Antibody Fv mutations against a phage tail assembly protein

The target was a phage tail assembly protein from Neisseriaceae, or possibly one domain of it. Its site spanned helices, a short strand and neighbouring loops, mixing nonpolar surface with charged side chains.

Target sequence: MAQNEAQKLQQKIGVTQTIQLVQPIETPNGTVTEVTTRRVLVKDYKQAAELYPNSAALQQIHVMALASGLMPEDFENMAWEDYSKLQTFCIGAN

Starting Fv: VH: QVQLVQSGAEVKKPGASVKVSCKASGYLFLFFYINWVRQAPGQGLEWMGEIDSAYGDTYYDEKFQGRVTMTRDTSISTAYMELSRLRSDDTAVYYCARIPYFNEVYGPYWGQGTTVTVSS VL: DIQMTQSPSFLSASVGDRVTITCRASQSISDKLAWYQQKPEKAPKRLIYKASRLSSGVPSRFSGSGSGTEFTLTISSLQPEDFATYYCQQHYSARLTFGQGTKLEIK

Structure prediction before any mutation:
């Protein structure tokens, strides 16, 4: 039989984690108090390297944006503590 | 501001194909999936499938498997939906939409719709 | 496959009335439910996301509740511009599904 619907979605987007923001951020679409992100994949880094071959910082922001669906400017307004939590899960650094 | 602008109305004969375009602006095209949803006259919304703008991976509803092809051109931030072997019951308005699966505050955004009429 | 069933399919009410539309999922979808309003010849507009959160720019007379399999959209004081068809939509699964719709007439 086919997998249940939750398993199908997990195969589509992978393992995710939801991080509660210590400091909520404001966006044009409203206040964000939590962020859900997936793990970064090797193909995400490959794409980021193709787009930003000379900037590790831009590559990092690109893969975080791909994994979370946040805009790059949302990271600029994020408390370092919250960014670090997202990065730890996204990249698997624990 | 996020916009999804679709190609114009189409009139087709049974057996033909139609390809609808959806040009995105105001957001990073690579970061979001594009969904295709249709609505026959007087009927509800019917999900057809989606494409991952970043990687081109697709997932189609079983009803359309074998007749639908979704593609994108990242250089012009445009997604495409092609439906082949058209029948009269494919007459509908076809929408592209950016519908979030998580972090739902970021969306949704819908195209204006493309009317496709299939008649002999 | 997750089936979404709305009730009622058709509803007639007067300006100022409190209106309730329900949506039932064939299996638990947690809070992964959105409510849409669609007016003739327009694309759907999202009113509610995550079952109960109001989308930006949507009047506060709209509210949503529920989780799991049972969900409710409420309009606390019906206005003339609320004439429309309403859809629930789940995004718990990779395949999105919509309810069949509820046509709301004002009179």
């Amino acid at each position: 039989m086919a997998q249940n619907e939750a398993q199908k979605l997990q195969q589509k987007i992978g393992v995710t984690q939801t991080i509660q923001l210590v400091q909520p951020i404001e966006t044009p679409n409203g206040t964000v108090t939590e962020v859900t992100t997936r793990r970064v994949l090797v193909k995400d880094y490959k794409q980021a390297a193709e787009l930003y071959p000379n900037s590790a910082a831009l590559q990092q922001i690109h893969v975080m944006a791909l994994a979370s669906g946040l805009m790059p400017e949302d990271f600029e307004n994020m408390a370092w503590e919250d960014y670090s939590k997202l990065q730890t899960f996204c990249i698997g650094a624990n | 501001q996020v916009q999804l602008v679709q190609s114009g109305a189409e009139v087709k004969k049974p057996g033909a194909s139609v390809k609808v375009s959806c040009k995105a602006s105001g957001y990073l095209f690579l970061f979001f999936y594009i969904n295709w949803v249709r609505q026959a006259p007087g009927q509800g919304l019917e999900w057809m499938g989606e494409i991952d703008s970043a990687y081109g991976d697709t997932y189609y509803d079983e009803k359309f498997q074998g007749r639908v092809t979704m593609t994108r051109d990242t250089s012009i931030s445009t997604a495409y939906m092609e439906l082949s072997r058209l029948r009269s019951d494919d007459t509908a308005v076809y929408y592209c939409a950016r519908i979030p699966y998580f972090n739902e505050v970021y969306g949704p955004y819908w195209g204006q719709g493309t009317t496709v009429t299939v008649s002999s | 496959d997750i089936q979404m069933t709305q009730s009622p399919s058709f509803l007639s009410a007067s300006v100022g009335d409190r209106v309730t539309i329900t949506c039932r999922a064939s299996q638990s979808i947690s809070d992964k439910l959105a409510w849409y309003q669609q007016k003739p010849e327009k694309a759907p507009k999202r009113l509610i996301y995550k079952a109960s959160r109001l989308s930006s720019g949507v009047p506060s007379r709209f509210s949503g509740s529920g989780s799991g399999t049972e969900f409710t959209l409420t309009i606390s004081s019906l206005q003339p511009e609320d004439f429309a068809t309403y859809y629930c939509q789940q995004h718990y699964s990779a395949r999105l599904t919509f309810g069949q719709g509820t046509k709301l007439e004002i009179k």

All structures were predicted, and every outcome was computed from their interfaces rather than measured. Residues were numbered sequentially along each chain, not by an antibody scheme.

In the starting model, heavy-chain CDR-H1 lay against target H62, A65, L66, M71 and P72, CDR-H2 reached target K43 and D44, and CDR-H3 covered the region around target T27, T36 and L70. Salt bridges included heavy-chain E50 with target K12 and light-chain K50 with target E34.

Step 1, heavy-chain P100N in CDR-H3, ranked lower than the starting design and was dropped. The proline had made no consistent contact with the target, and the mutant could not be placed reliably. Proline restricts the backbone, so it may have helped shape the loop for the contacting residues that followed.

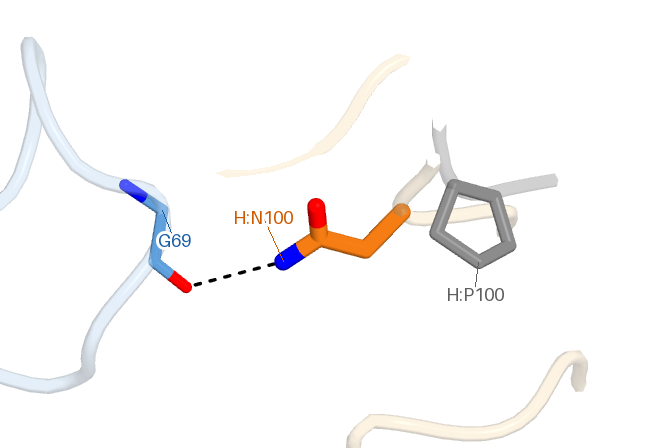
Heavy-chain P100N is shown near target G69, with the old side chain in gray, the new one in orange and the target in blue. In every panel, a dashed line is a polar contact in that particular model; the description keeps to bonds found in a majority of the models.

In step 2, heavy-chain F31Y in CDR-H1 improved predicted binding and was kept. The phenylalanine had rested against target H62, A65, L66 and P72. Tyrosine preserved that packing and added a hydrogen bond to H62, while heavy-chain Y55 gained contact with target Q47. The benefit probably came from giving the histidine a polar partner without giving up the ring on a largely nonpolar patch.

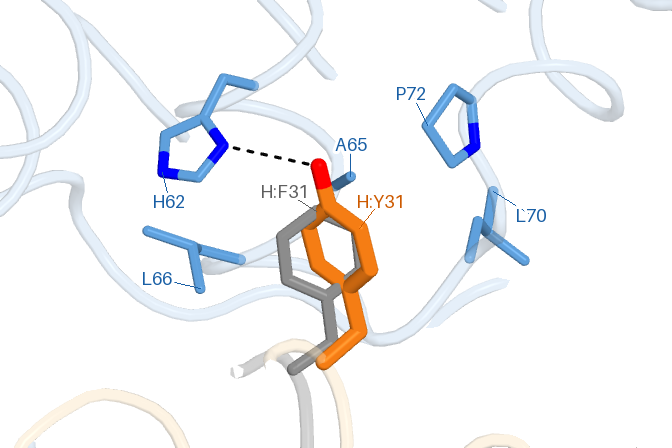
Heavy-chain F31Y is shown with target H62, A65, L66 and P72.

Step 3 combined heavy-chain L28D and Y106F, and the pair outperformed the best design so far in silico. In CDR-H1, L28 had lain against target M71 and P72, which the aspartate only grazed. In CDR-H3, F106 stayed against target T27, V32, L70 and D74 but lacked the hydroxyl that had bonded to D74. Heavy-chain N103 gained packing with target L70. These changes did not clearly explain the improvement, and this step could not separate the mutations. Both were carried forward.

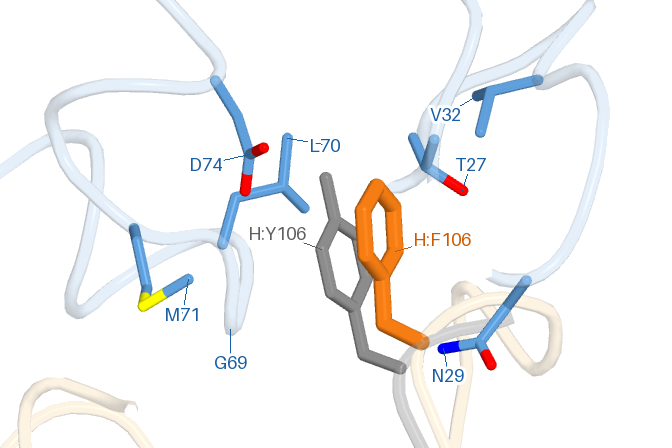
Heavy-chain Y106F is shown among target T27, V32, L70 and D74.

Step 4, light-chain R95N in CDR-L3, left predicted binding essentially unchanged and was not kept. The arginine had only brushed target E5, and the asparagine had no regular partner. Next door, light-chain A94 gained a backbone hydrogen bond to target K12 and lost contact with target L9. Despite the nearby glutamate, the positive charge appeared to contribute little.

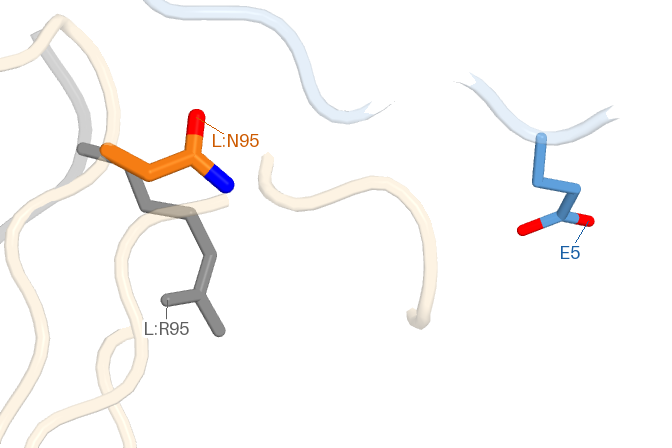
Light-chain R95N is shown beside target E5.

Heavy-chain Y55R in CDR-H2, step 5, was predicted to be severely damaging and was discarded. The tyrosine had leaned on target K43 and Q47 and hydrogen-bonded to target D44. The mutant gave no trustworthy binding geometry, so its contacts were unknown. Arginine could in principle pair with D44, but it removed the ring and may have brought a positive charge too close to K43.

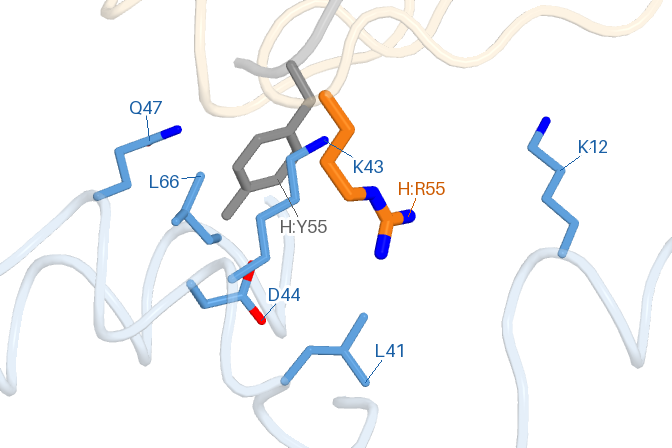
Heavy-chain Y55R is shown with target K43, D44 and Q47.

Step 6, heavy-chain F102L in CDR-H3, gave a better predicted binder, which became the best design so far. Phenylalanine had contacted target I13, T36 and S68, and leucine retained I13 and T36. No new contact accounted for the gain. A smaller, still hydrophobic side chain may simply have fitted the space more easily.

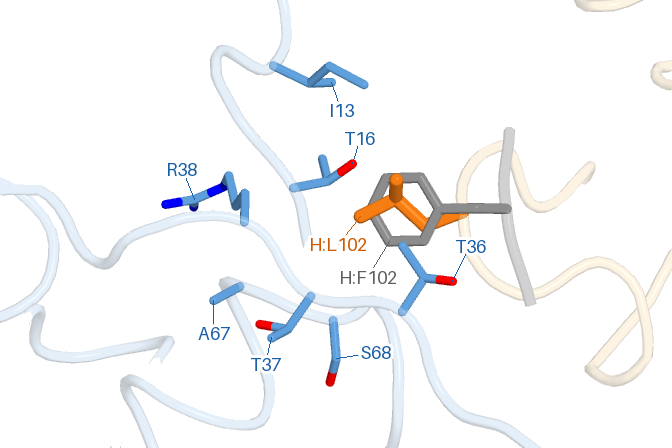
Heavy-chain F102L is shown with target I13, T36 and S68.

Step 7 paired heavy-chain L30T with the reversion F106Y and ranked far lower, so neither was adopted. In CDR-H1, L30 had made glancing contacts with target Q47, L51, H62 and L66, whereas threonine skimmed only H62 and L66. Y106 recovered its packing and hydrogen bond with target D74, and light-chain D1 gained a backbone hydrogen bond to target E5. The added bonds did not prevent the drop, and the faint contacts lost hardly explained its size.

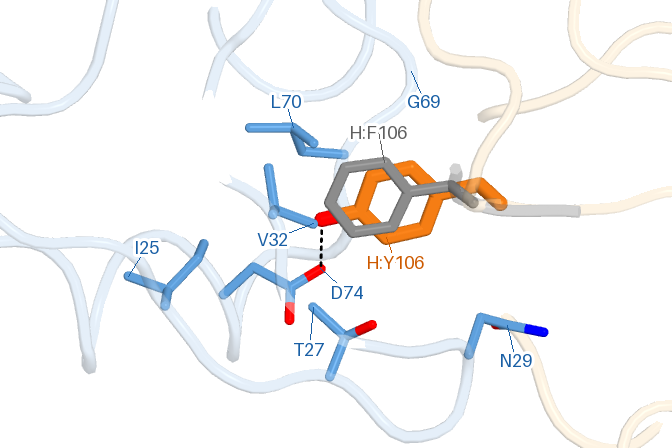
Heavy-chain F106Y is shown with target I25, T27, V32, L70 and D74.

In step 8, heavy-chain N103Q with light-chain S93N sharply reduced predicted binding, and both were rejected. N103 in CDR-H3 had nestled against target V35, T36 and L70 and hydrogen-bonded to the backbone of target T36 and S68. S93 in CDR-L3 had touched target E5. The double mutant could not be positioned with confidence. Backbone partners leave little room for adjustment, so glutamine's extra methylene may have misplaced the amide, although the light-chain mutation could also have been responsible.

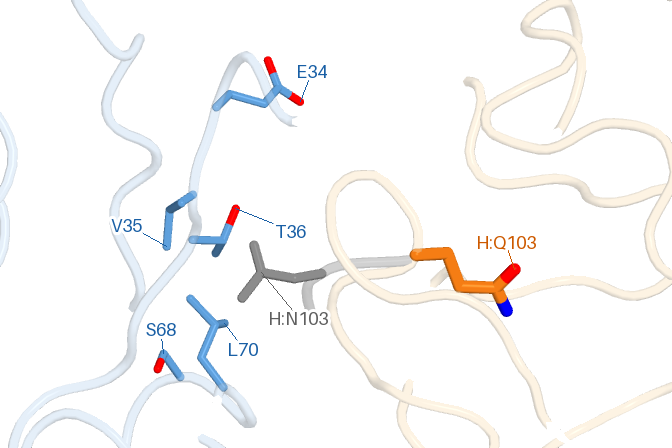
Heavy-chain N103Q, overlaid on the earlier design's pose, is shown with target V35, T36, S68 and L70.

Step 9, heavy-chain Y33F in CDR-H1, underperformed in silico and was dropped. Tyrosine had packed against target K12, but phenylalanine scarcely reached it, and heavy-chain Y59 picked up contact with that lysine. Since only a hydroxyl was removed, that group probably helped position 33 engage K12.

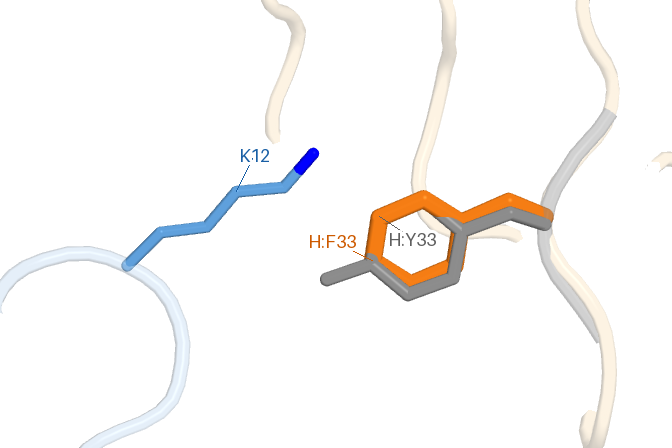
Heavy-chain Y33F is shown beside target K12.

Step 10 made heavy-chain F106Y alone, which was predicted to be tolerated without gain, so F106 stayed. Both rings covered target T27, V32 and L70, and tyrosine again added packing and a hydrogen bond with target D74. That bond seemed worth little, perhaps because it only replaced bonds to water. The result pointed to heavy-chain L30T, alone or in combination, as the cause of the drop in step 7. It also hinted that heavy-chain L28D had driven step 3, though the background had since changed.

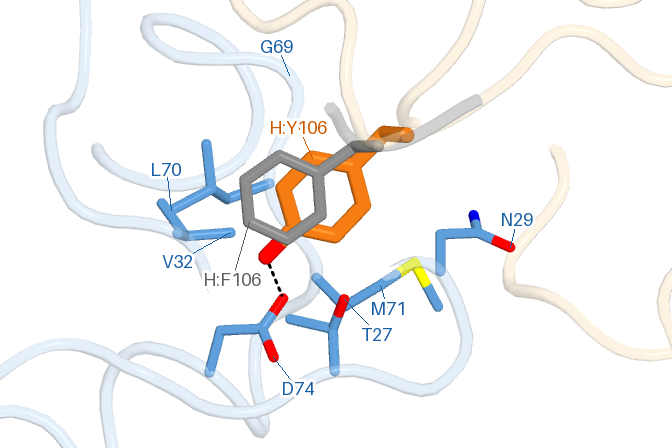
Heavy-chain F106Y is shown with target T27, V32, L70, M71 and D74.

Heavy-chain A54L in CDR-H2, step 11, produced a poorer predicted binder and was not kept. The alanine had formed a backbone hydrogen bond with target Q47. Leucine exchanged this for packing against target Q47 and L66, and heavy-chain N103 lost its contact with target L70. The extra bulk may have nudged the Fv out of its earlier fit.

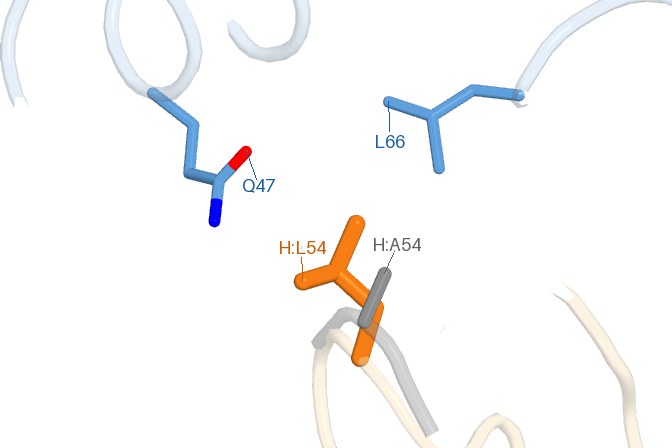
Heavy-chain A54L is shown with target Q47 and L66.

Step 12 combined heavy-chain V105I with light-chain R53L and ranked about level with the best design so far. In CDR-H3, V105 had only skirted target N29 and V32, while isoleucine settled against both and against target G30. Heavy-chain L102 also reached target T37. In CDR-L2, however, replacing R53 removed a salt bridge to target E34 and left no lasting contact. The effects may have cancelled, or both may have been small. Neither mutation was carried forward.

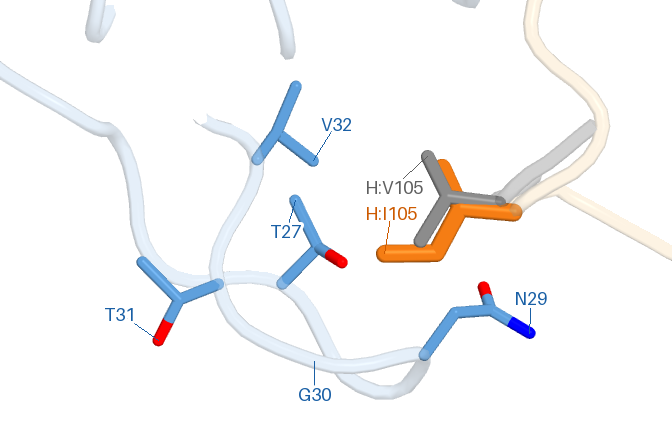
Heavy-chain V105I is shown with target N29, G30 and V32.

In step 13, heavy-chain Y109T in CDR-H3 reduced predicted binding and was discarded. The tyrosine had hydrogen-bonded to target N29, whereas threonine made no stable contact. Threonine also carries a hydroxyl, but was presumably too short to span the gap.

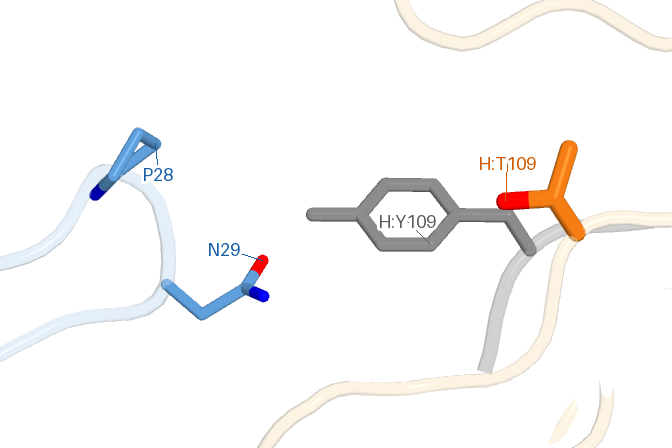
Heavy-chain Y109T is shown near target P28 and N29.

Step 14, heavy-chain V105T, left predicted binding about unchanged, and valine was retained. These similarly shaped side chains both made only marginal contact with target N29 and V32. The position was apparently loose enough to accept a hydroxyl in place of a methyl group.

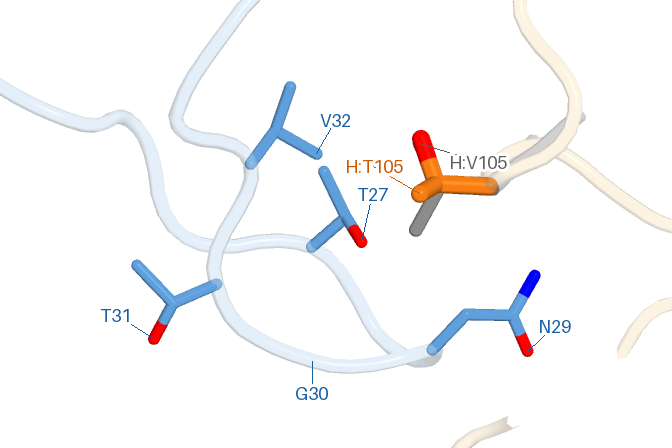
Heavy-chain V105T is shown with target N29, G30 and V32.

Step 15, heavy-chain D52Y in CDR-H2, was predicted to be advantageous and was kept. The aspartate had lacked a consistent partner, while tyrosine reached the backbone of target L66 with a hydrogen bond. Elsewhere, heavy-chain Y59 and light-chain A94 gained contact with target E5 as light-chain S93 lost it, and A94 added a backbone hydrogen bond to target K12. The longer reach probably helped, though these wider shifts or the removal of a charge may have contributed.

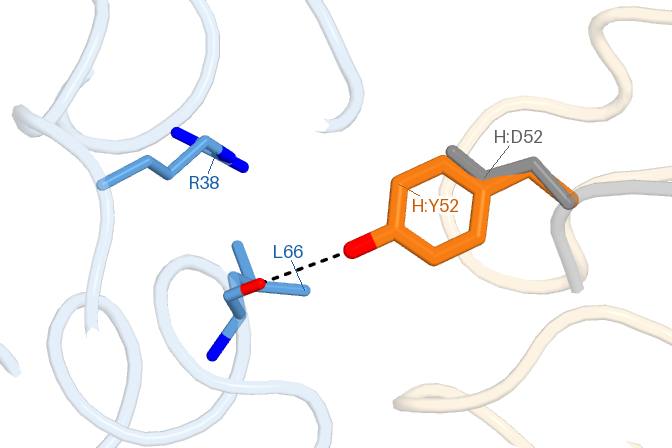
Heavy-chain D52Y is shown with target R38 and L66.

The best design overall carried heavy-chain L28D, F31Y, D52Y, F102L and Y106F, with the light chain unaltered. It ranked far higher than the starting design, although its interface was predicted with only moderate confidence.

Final Fv: VH: QVQLVQSGAEVKKPGASVKVSCKASGYDFLYFYINWVRQAPGQGLEWMGEIYSAYGDTYYDEKFQGRVTMTRDTSISTAYMELSRLRSDDTAVYYCARIPYLNEVFGPYWGQGTTVTVSS VL: DIQMTQSPSFLSASVGDRVTITCRASQSISDKLAWYQQKPEKAPKRLIYKASRLSSGVPSRFSGSGSGTEFTLTISSLQPEDFATYYCQQHYSARLTFGQGTKLEIK

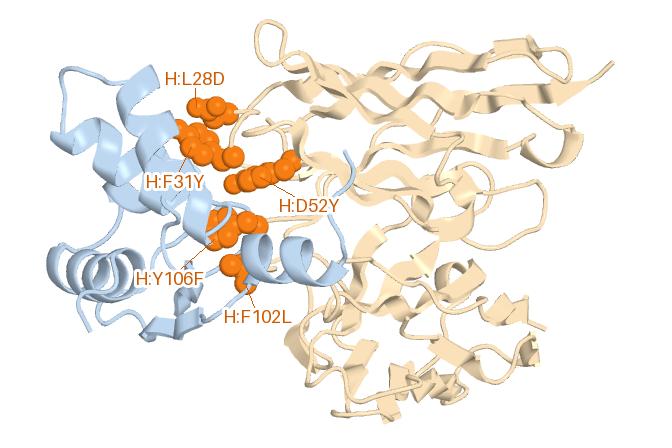
The final complex is shown with the target in pale blue, the Fv in pale orange and the side chains that differ from the start as orange spheres.

Overall, the predictions favored heavy-chain tyrosines that could reach polar partners: Y31 at target H62 and its nonpolar surroundings, Y33 at target K12, Y52 at the target L66 backbone, Y55 at target K43, D44 and Q47, and Y109 at target N29. Heavy-chain N103 bonded to the target backbone, and salt bridges joined heavy-chain E50 to target K12 and light-chain K50 and R53 to target E34, though none of these was mutated alone. Elsewhere on the heavy chain, the predictions favored a small residue at 54, leucine over phenylalanine at 102 and possibly aspartate at 28. They accepted phenylalanine or tyrosine at 106 and modest changes at 105.

On that same chain, the predictions disfavored arginine at 55, leucine at 54, removing the hydroxyl at 33, shortening 109 and exchanging P100 for asparagine. Less certainly, because the evidence came from paired mutations, they also argued for leaving heavy-chain L30 and N103 in place.